Interviewer: The target is a bacterial ribonuclease P protein component, with this sequence: MVASAPLLKRRFSFRRHERLRRRKDYELAFRHGSRRHTQNFTIILRPNGLKFSRLGVTVGKKVGNAVKRNRVKRCLREFFRLHKHKLPPSHDLVIVAKKDAATLAYNDVREELAAVLVRNNCI

The starting binder is a nanobody: QVQLVESGGGLVQAGGSLRLSCTASGRTSSIFRYAWFRQAPGKEREFLATVDVKSGSTYYMDSVKGRFTISRDKGKNTVYLQMDSLKPEDTAVYYCTADASSGSFYDYWGQGTQVTVSS

Here is the predicted structure of the unmutated complex.
Amino acid sequence: MVASAPLLKRRFSFRRHERLRRRKDYELAFRHGSRRHTQNFTIILRPNGLKFSRLGVTVGKKVGNAVKRNRVKRCLREFFRLHKHKLPPSHDLVIVAKKDAATLAYNDVREELAAVLVRNNCI
Amino acid sequence: QVQLVESGGGLVQAGGSLRLSCTASGRTSSIFRYAWFRQAPGKEREFLATVDVKSGSTYYMDSVKGRFTISRDKGKNTVYLQMDSLKPEDTAVYYCTADASSGSFYDYWGQGTQVTVSS
């Protein structure tokens, strides 16, 4: 019924090991991942062989200045933190922001990503 | 648009083998990857293996690599999961899934087939 404090933290955290950091892992996702395009993102999903999923974000200079880019990164990380248990398990998720991504409020980001990442079939 | 139906589950003793089948129907030409997942009582769904439709490339989680084999019969729109050296911890409902070129990732799921491994 009710999640305890440690379980709730784990369910909604975004820990260092859940970050996709190595260039090799990004390249594997780009080369071999399944991909979808939304209006403001390219979304890539690749099996990773781990017992947890990881998030990589790519937010280039075309999105805007450092403040705008960091805001987009924060929104993407917040989405992963809050929804990772609803995403396919054991996958690397790479999200590439398109030029207008910084115009979105968080709820717009969540809706756009959830449309391709979150399903209710087996939950 | 796409329907997936699993079969081949059942009761087997530890060390035994089962072969699961998953038959796809409907708009199957859009499917580019099939996958198997499983879910044991009280546990979260576990990804197991994939096979790409065009390349035939496969990928396996370490927990099943060497024991499970995913394969396809192109002519019958059927995906198989051959499960060897079964253990009691393999007891679960096994789901066939498909990832199509559009829509959500892993948009199509079968109803599942029960596998029970007795000790």
């Amino acid at each position: 019924m009710v999640a305890s404090a440690p379980l709730l933290k784990r369910r909604f955290s975004f820990r260092r090991h859940e970050r996709l950091r190595r260039r090799k892992d990004y390249e594997l996702a780009f080369r071999h991942g399944s991909r979808r395009h939304t209006q403001n993102f390219t979304i890539i999903l690749r099996p990773n062989g781990l017992k947890f999923s990881r998030l990589g974000v790519t937010v280039g200079k075309k999105v805007g200045n450092a403040v705008k880019r960091n805001r987009v990164k924060r929104c993407l990380r917040e989405f992963f933190r809050l929804h990772k248990h609803k995403l396919p398990p054991s996958h690397d998720l790479v999200i590439v922001a398109k030029k207008d991504a910084a115009t979105l409020a968080y709820n717009d980001v969540r809706e756009e990503l959830a449309a391709v990442l979150v399903r209710n079939n087996c939950i | 648009q796409v329907q997936l139906v699993e079969s081949g589950g059942g009761l087997v003793q530890a060390g035994g083998s089962l072969r699961l089948s998953c038959t796809a129907s409907g708009r199957t030409s859009s499917i580019f990857r099939y996958a198997w997942f499983r879910q044991a009582p009280g546990k979260e769904r576990e990804f197991l293996a994939t096979v790409d439709v065009k390349s035939g490339s496969t990928y396996y989680m370490d927990s099943v690599k060497g024991r499970f084999t995913i394969s396809r019969d192109k002519g019958k729109n059927t995906v198989y999961l051959q499960m060897d050296s079964l253990k009691p911890e393999d007891t679960a409902v096994y789901y066939c899934t498909a990832d199509a070129s559009s829509g959500s990732f892993y948009d199509y799921w079968g109803q599942g087939t029960q596998v029970t491994v007795s000790s």

Where does it sit?

Designer: On the target's strand residues S34 to R36, I43, L45, P47 and H91, nearby loops, and the stretch from A115 onward. The nanobody uses mainly CDR3, helped by CDR1, CDR2 and its framework. Numbering is sequential along each chain, not an antibody scheme. All structures and effects on binding are computed, not measured.

Interviewer: In the binder's CDR3, G103 makes a backbone hydrogen bond to target R36. How would G103I change engagement?

Designer: It is predicted to weaken it. Isoleucine only grazes target R36, A115 and V116, and binder F105 loses its backbone bond to V116. This loop may accommodate the branched side chain poorly. The starting design remains the current lead.

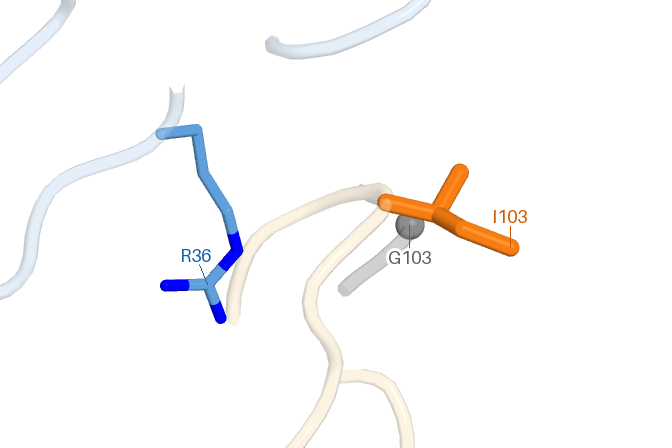
G103I beside target R36, with the old residue gray, the new one orange and the target blue. In every panel, a dashed line is a polar contact in that particular model; the text follows the consensus of the predictions, so the two can differ.

Interviewer: Binder Y106, also in CDR3, rests against target P88 and H91 and hydrogen-bonds to H91. What's Y106R likely to do to binding?

Designer: Likely diminish it greatly, and no reliable pose emerges. A positive charge may be unwelcome so near target R36.

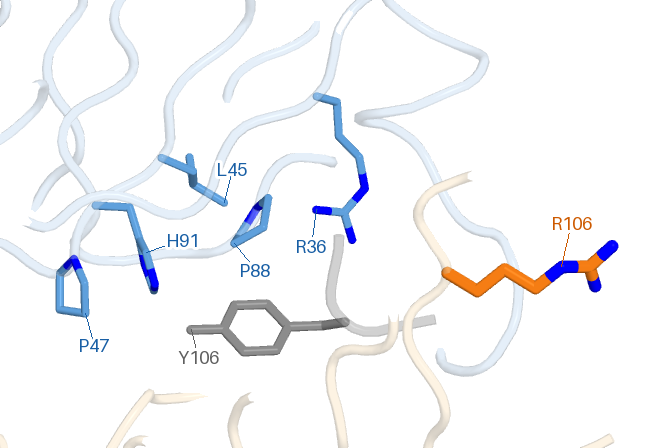
Y106R overlaid on the earlier pose, with target R36, L45, P88 and H91.

Interviewer: Binder S104 bonds through its backbone to target R36, hydrogen-bonds to A115's backbone and touches V116. Does S104G sacrifice binding strength?

Designer: No, predicted strength improves, although only the R36 bond remains. The contacts don't explain the gain; perhaps glycine lets CDR3 turn with less strain. S104G joins the current lead.

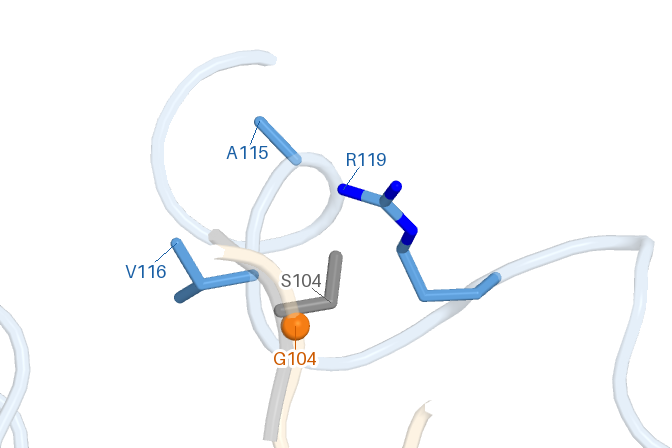
S104G with target A115, V116 and R119.

Interviewer: Binder F105 nestles among target S34, R35, R36, I43, L45, V116 and L117, with a backbone bond to V116. I'm worried F105E might wreck binding. Should I be?

Designer: Yes, binding is predicted to worsen sharply, with no dependable pose. Burying a carboxylate in that largely hydrophobic patch is probably costly.

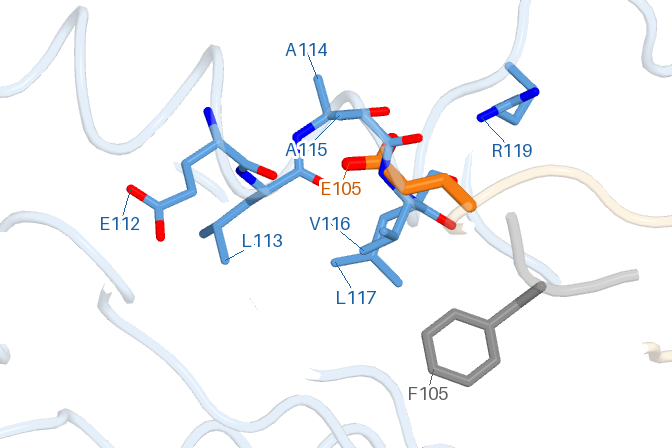
F105E overlaid on the earlier pose, with target E112 to L117 and R119.

Interviewer: Binder D99, in CDR3, hydrogen-bonds to target S34 and forms a salt bridge with R36. If D99L were the only difference from the current lead, would binding remain the same?

Designer: No, it is expected to fall steeply, and the binder's placement becomes uncertain. Leucine can make neither polar interaction, which is the likely cause.

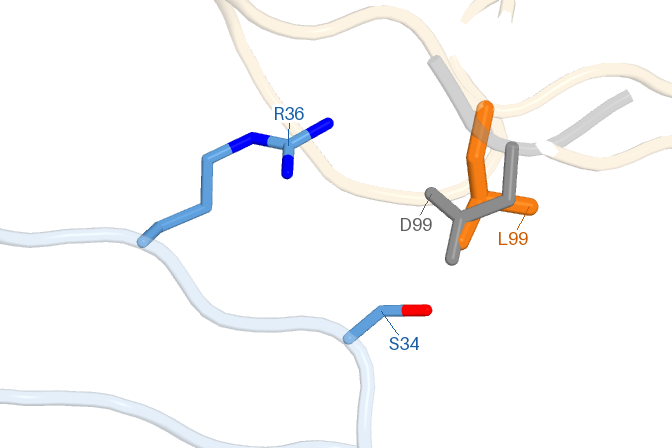
D99L with target S34 and R36.

Interviewer: Binder S102 only brushes target R36. How would S102G change engagement?

Designer: Modelled engagement weakens greatly, leaving no trustworthy pose. So faint a contact doesn't explain that; serine may help hold CDR3 in shape.

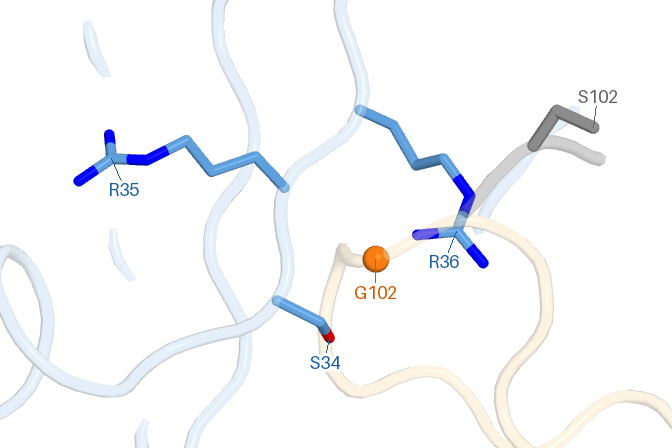
S102G overlaid on the earlier pose, with target S34, R35 and R36.

Interviewer: Back to binder F105, lodged between the target's strands and V116 and L117. What's F105L likely to do?

Designer: Likely diminish binding severely, with no convincing pose. Being hydrophobic seems insufficient here; the patch probably needs the broad, flat ring.

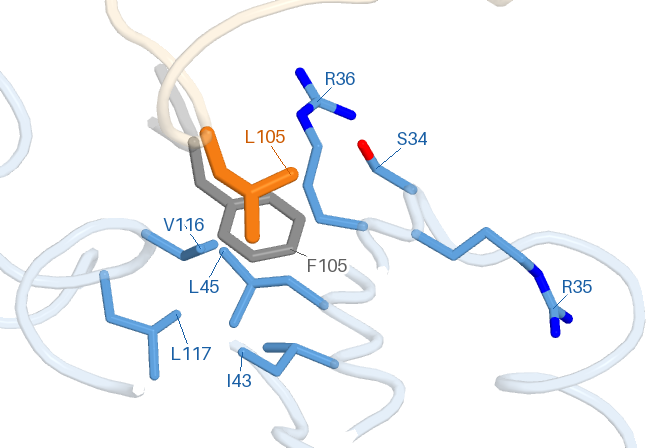
F105L with target S34 to R36, I43, L45, V116 and L117.

Interviewer: In the current lead, Y106 touches target L45, P88 and H91, still hydrogen-bonding to H91. Does Y106I sacrifice strength?

Designer: No, predicted strength is roughly preserved. However, the binder sits differently, with isoleucine against target R36, so it may be compensating with other contacts. The current lead keeps tyrosine.

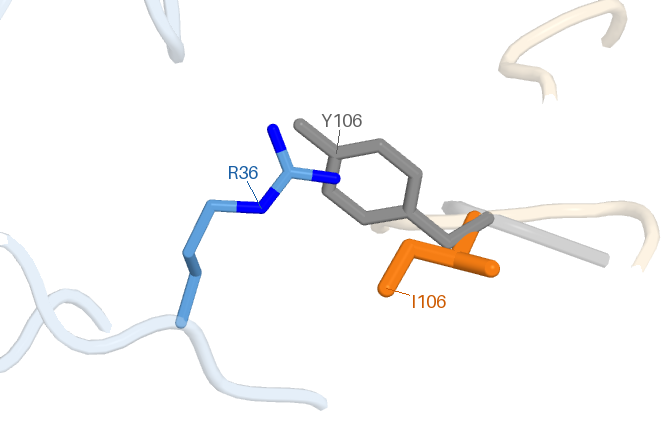
Y106I beside target R36, with the earlier binder overlaid on the new pose.

Interviewer: Binder G103 still bonds through its backbone to target R36, but now has glycine next door at 104. Should I worry about G103I this round?

Designer: No, here it is predicted to enhance binding. Isoleucine lies against target R119, binder R33 gains a hydrogen bond to target S34, and binder S102 a backbone bond to target R36. Binder F32 leaves target S34, and binder F105 loses its backbone bond to target V116. The same mutation hurts beside S104, so glycine probably gives the loop freedom to fit it. G103I is carried forward.

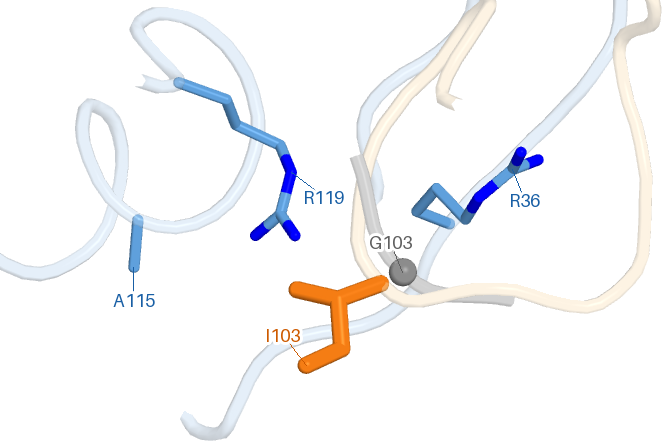
G103I with target R36, A115 and R119.

Interviewer: Binder F105 keeps its side-chain contacts, including target I43, L45, V116 and L117, without that backbone bond. With F105L as the only difference, would binding stay the same?

Designer: No, the prediction is again a large drop and no settled pose. The ring appears to matter in both versions of the loop.

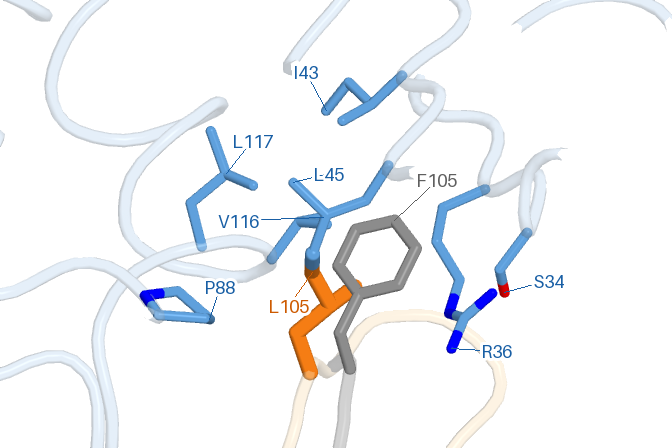
F105L with target S34, R36, I43, L45, P88, V116 and L117.

Interviewer: Binder D99 still pairs with target S34 and R36. How would D99W change engagement?

Designer: It is predicted to weaken it drastically, and the binder can't be placed reliably. As with leucine, losing the small, charged partner for R36 is the likely problem.

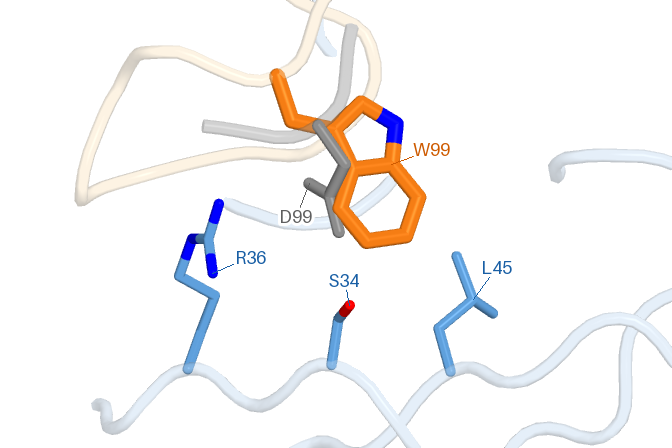
D99W with target S34, R36 and L45.

Interviewer: In CDR2, binder Y59 lies on target P47 and G49 and hydrogen-bonds to the backbone of N48 and G49. What's Y59F likely to do?

Designer: Likely enhance binding greatly. The ring contacts target P47, N48 and G49 without those hydrogen bonds, while binder W109 loses touch with target I123. Contacts alone don't account for the gain; possibly the hydroxyl's bonds don't repay the cost of shedding its water. Y59F enters the current lead.

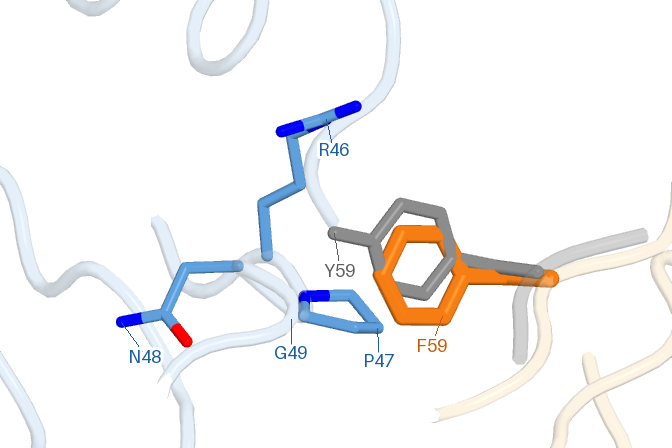
Y59F with target R46, P47, N48 and G49.

Interviewer: Binder S102 now has a backbone bond to target R36. Does S102N sacrifice strength?

Designer: Yes, a great deal in the prediction, and no credible pose remains. With glycine also faring badly, serine's small, polar side chain may be what suits this turn.

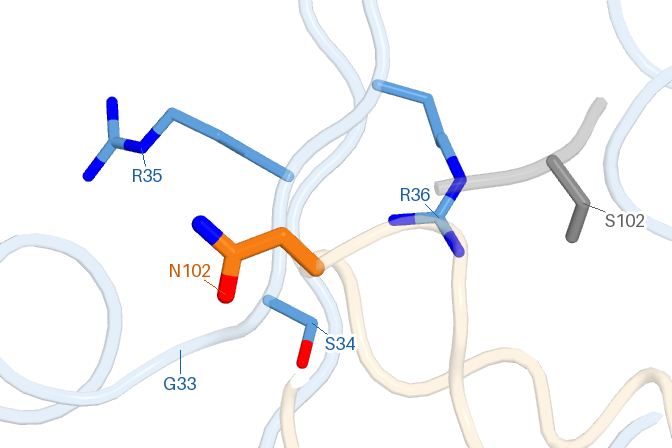
S102N overlaid on the earlier pose, with target G33 to R36.

Interviewer: Binder I103 leans on target R119. Should I worry that I103T might wreck binding?

Designer: Binding is predicted to worsen, yes. Threonine makes a backbone bond to target R36 while binder S102 loses its own, and binder F32 gains contact with target S34 and R36. Binder D107 stops packing against target R119, and binder R45 leaves target I123 and sits near the like-charged R119. Isoleucine, which stays, probably organizes the area around R119 better.

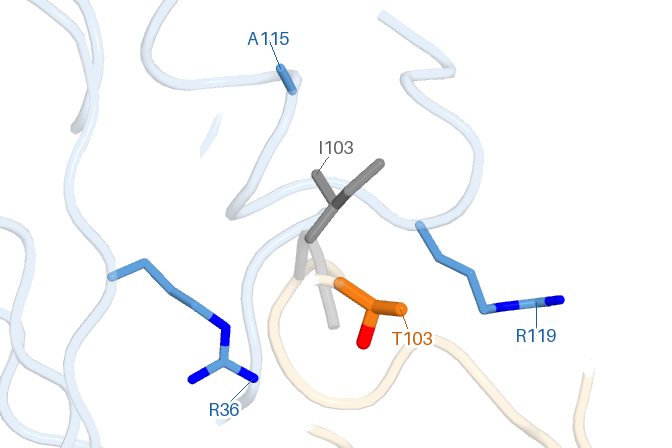
I103T with target R36, A115 and R119.

Interviewer: Binder D107, in CDR3, touches target R119 and forms a salt bridge with it. If D107S were the only change, would binding hold steady?

Designer: No, it is expected to decrease. Serine finds no lasting contact, and binder I103 and W109 let go of target R119 and N121 respectively, though binder F105 regains its backbone bond to target V116. The negative charge likely holds R119 in place, and D107 stays.

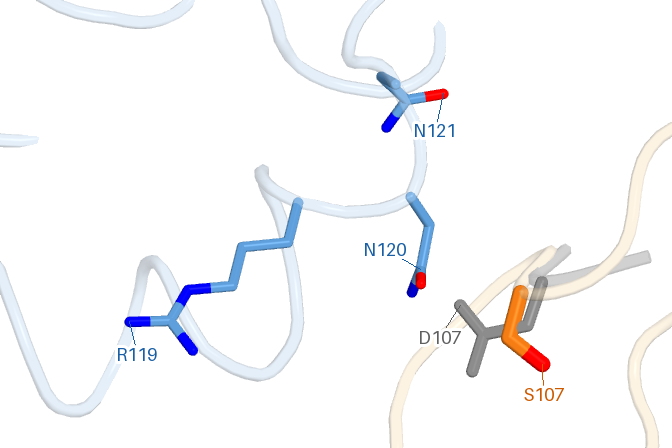
D107S with target R119, N120 and N121.

Interviewer: Binder G104 makes just its backbone bond to target R36. How would G104Q change engagement?

Designer: Computed engagement weakens. Glutamine keeps that bond, hydrogen-bonds to the backbone of target A115 and V118, and touches V116. Binder F105 and Y106 gain backbone bonds to target V116 and R119 respectively. But binder I103 and D107 stop packing against R119, and binder W109 leaves target N121. As with serine, a side chain here may impose a less favorable loop shape despite the added bonds.

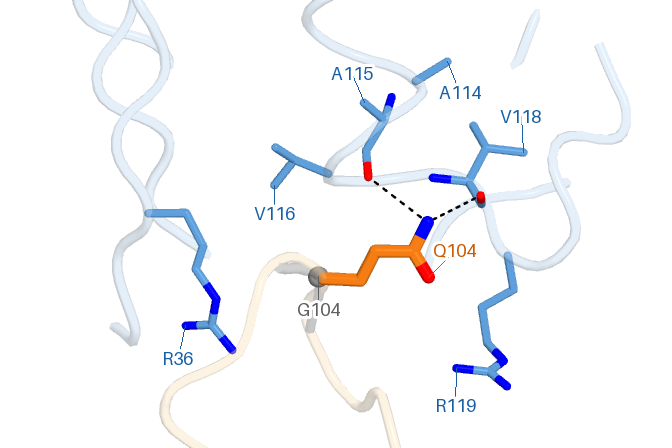
G104Q with target R36, A115, V116, V118 and R119.

Interviewer: Which design comes out best?

Designer: Y59F+G103I+S104G, predicted to bind far better than the start, with a confidently modelled interface: QVQLVESGGGLVQAGGSLRLSCTASGRTSSIFRYAWFRQAPGKEREFLATVDVKSGSTFYMDSVKGRFTISRDKGKNTVYLQMDSLKPEDTAVYYCTADASSIGFYDYWGQGTQVTVSS

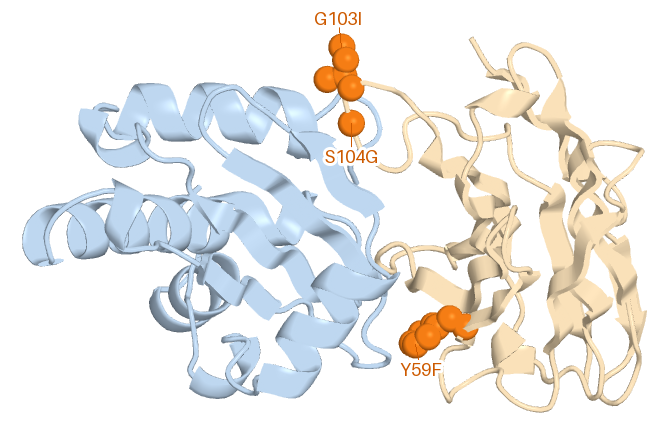
The final complex, with the target pale blue, the binder pale orange and Y59F+G103I+S104G as orange spheres.

Interviewer: So what does this target want from a binder?

Designer: The predictions favor a CDR3 with phenylalanine at 105 for the target's I43, L45, V116 and L117 patch, and aspartates at 99 and 107 for target R36 and R119. They favor serine at 102, glycine at 104 and, given that glycine, isoleucine at 103. In CDR2, phenylalanine at 59 suits target P47 to G49. Binder framework residues F37, F47 and M61 also make contact, but are untested.

They argue against leucine or glutamate at binder position 105, hydrophobic replacements at 99, and arginine at 106, where tyrosine serves and isoleucine is tolerated in another pose. They also caution against chasing hydrogen bonds: at 59 and 104, the favored residues give some up.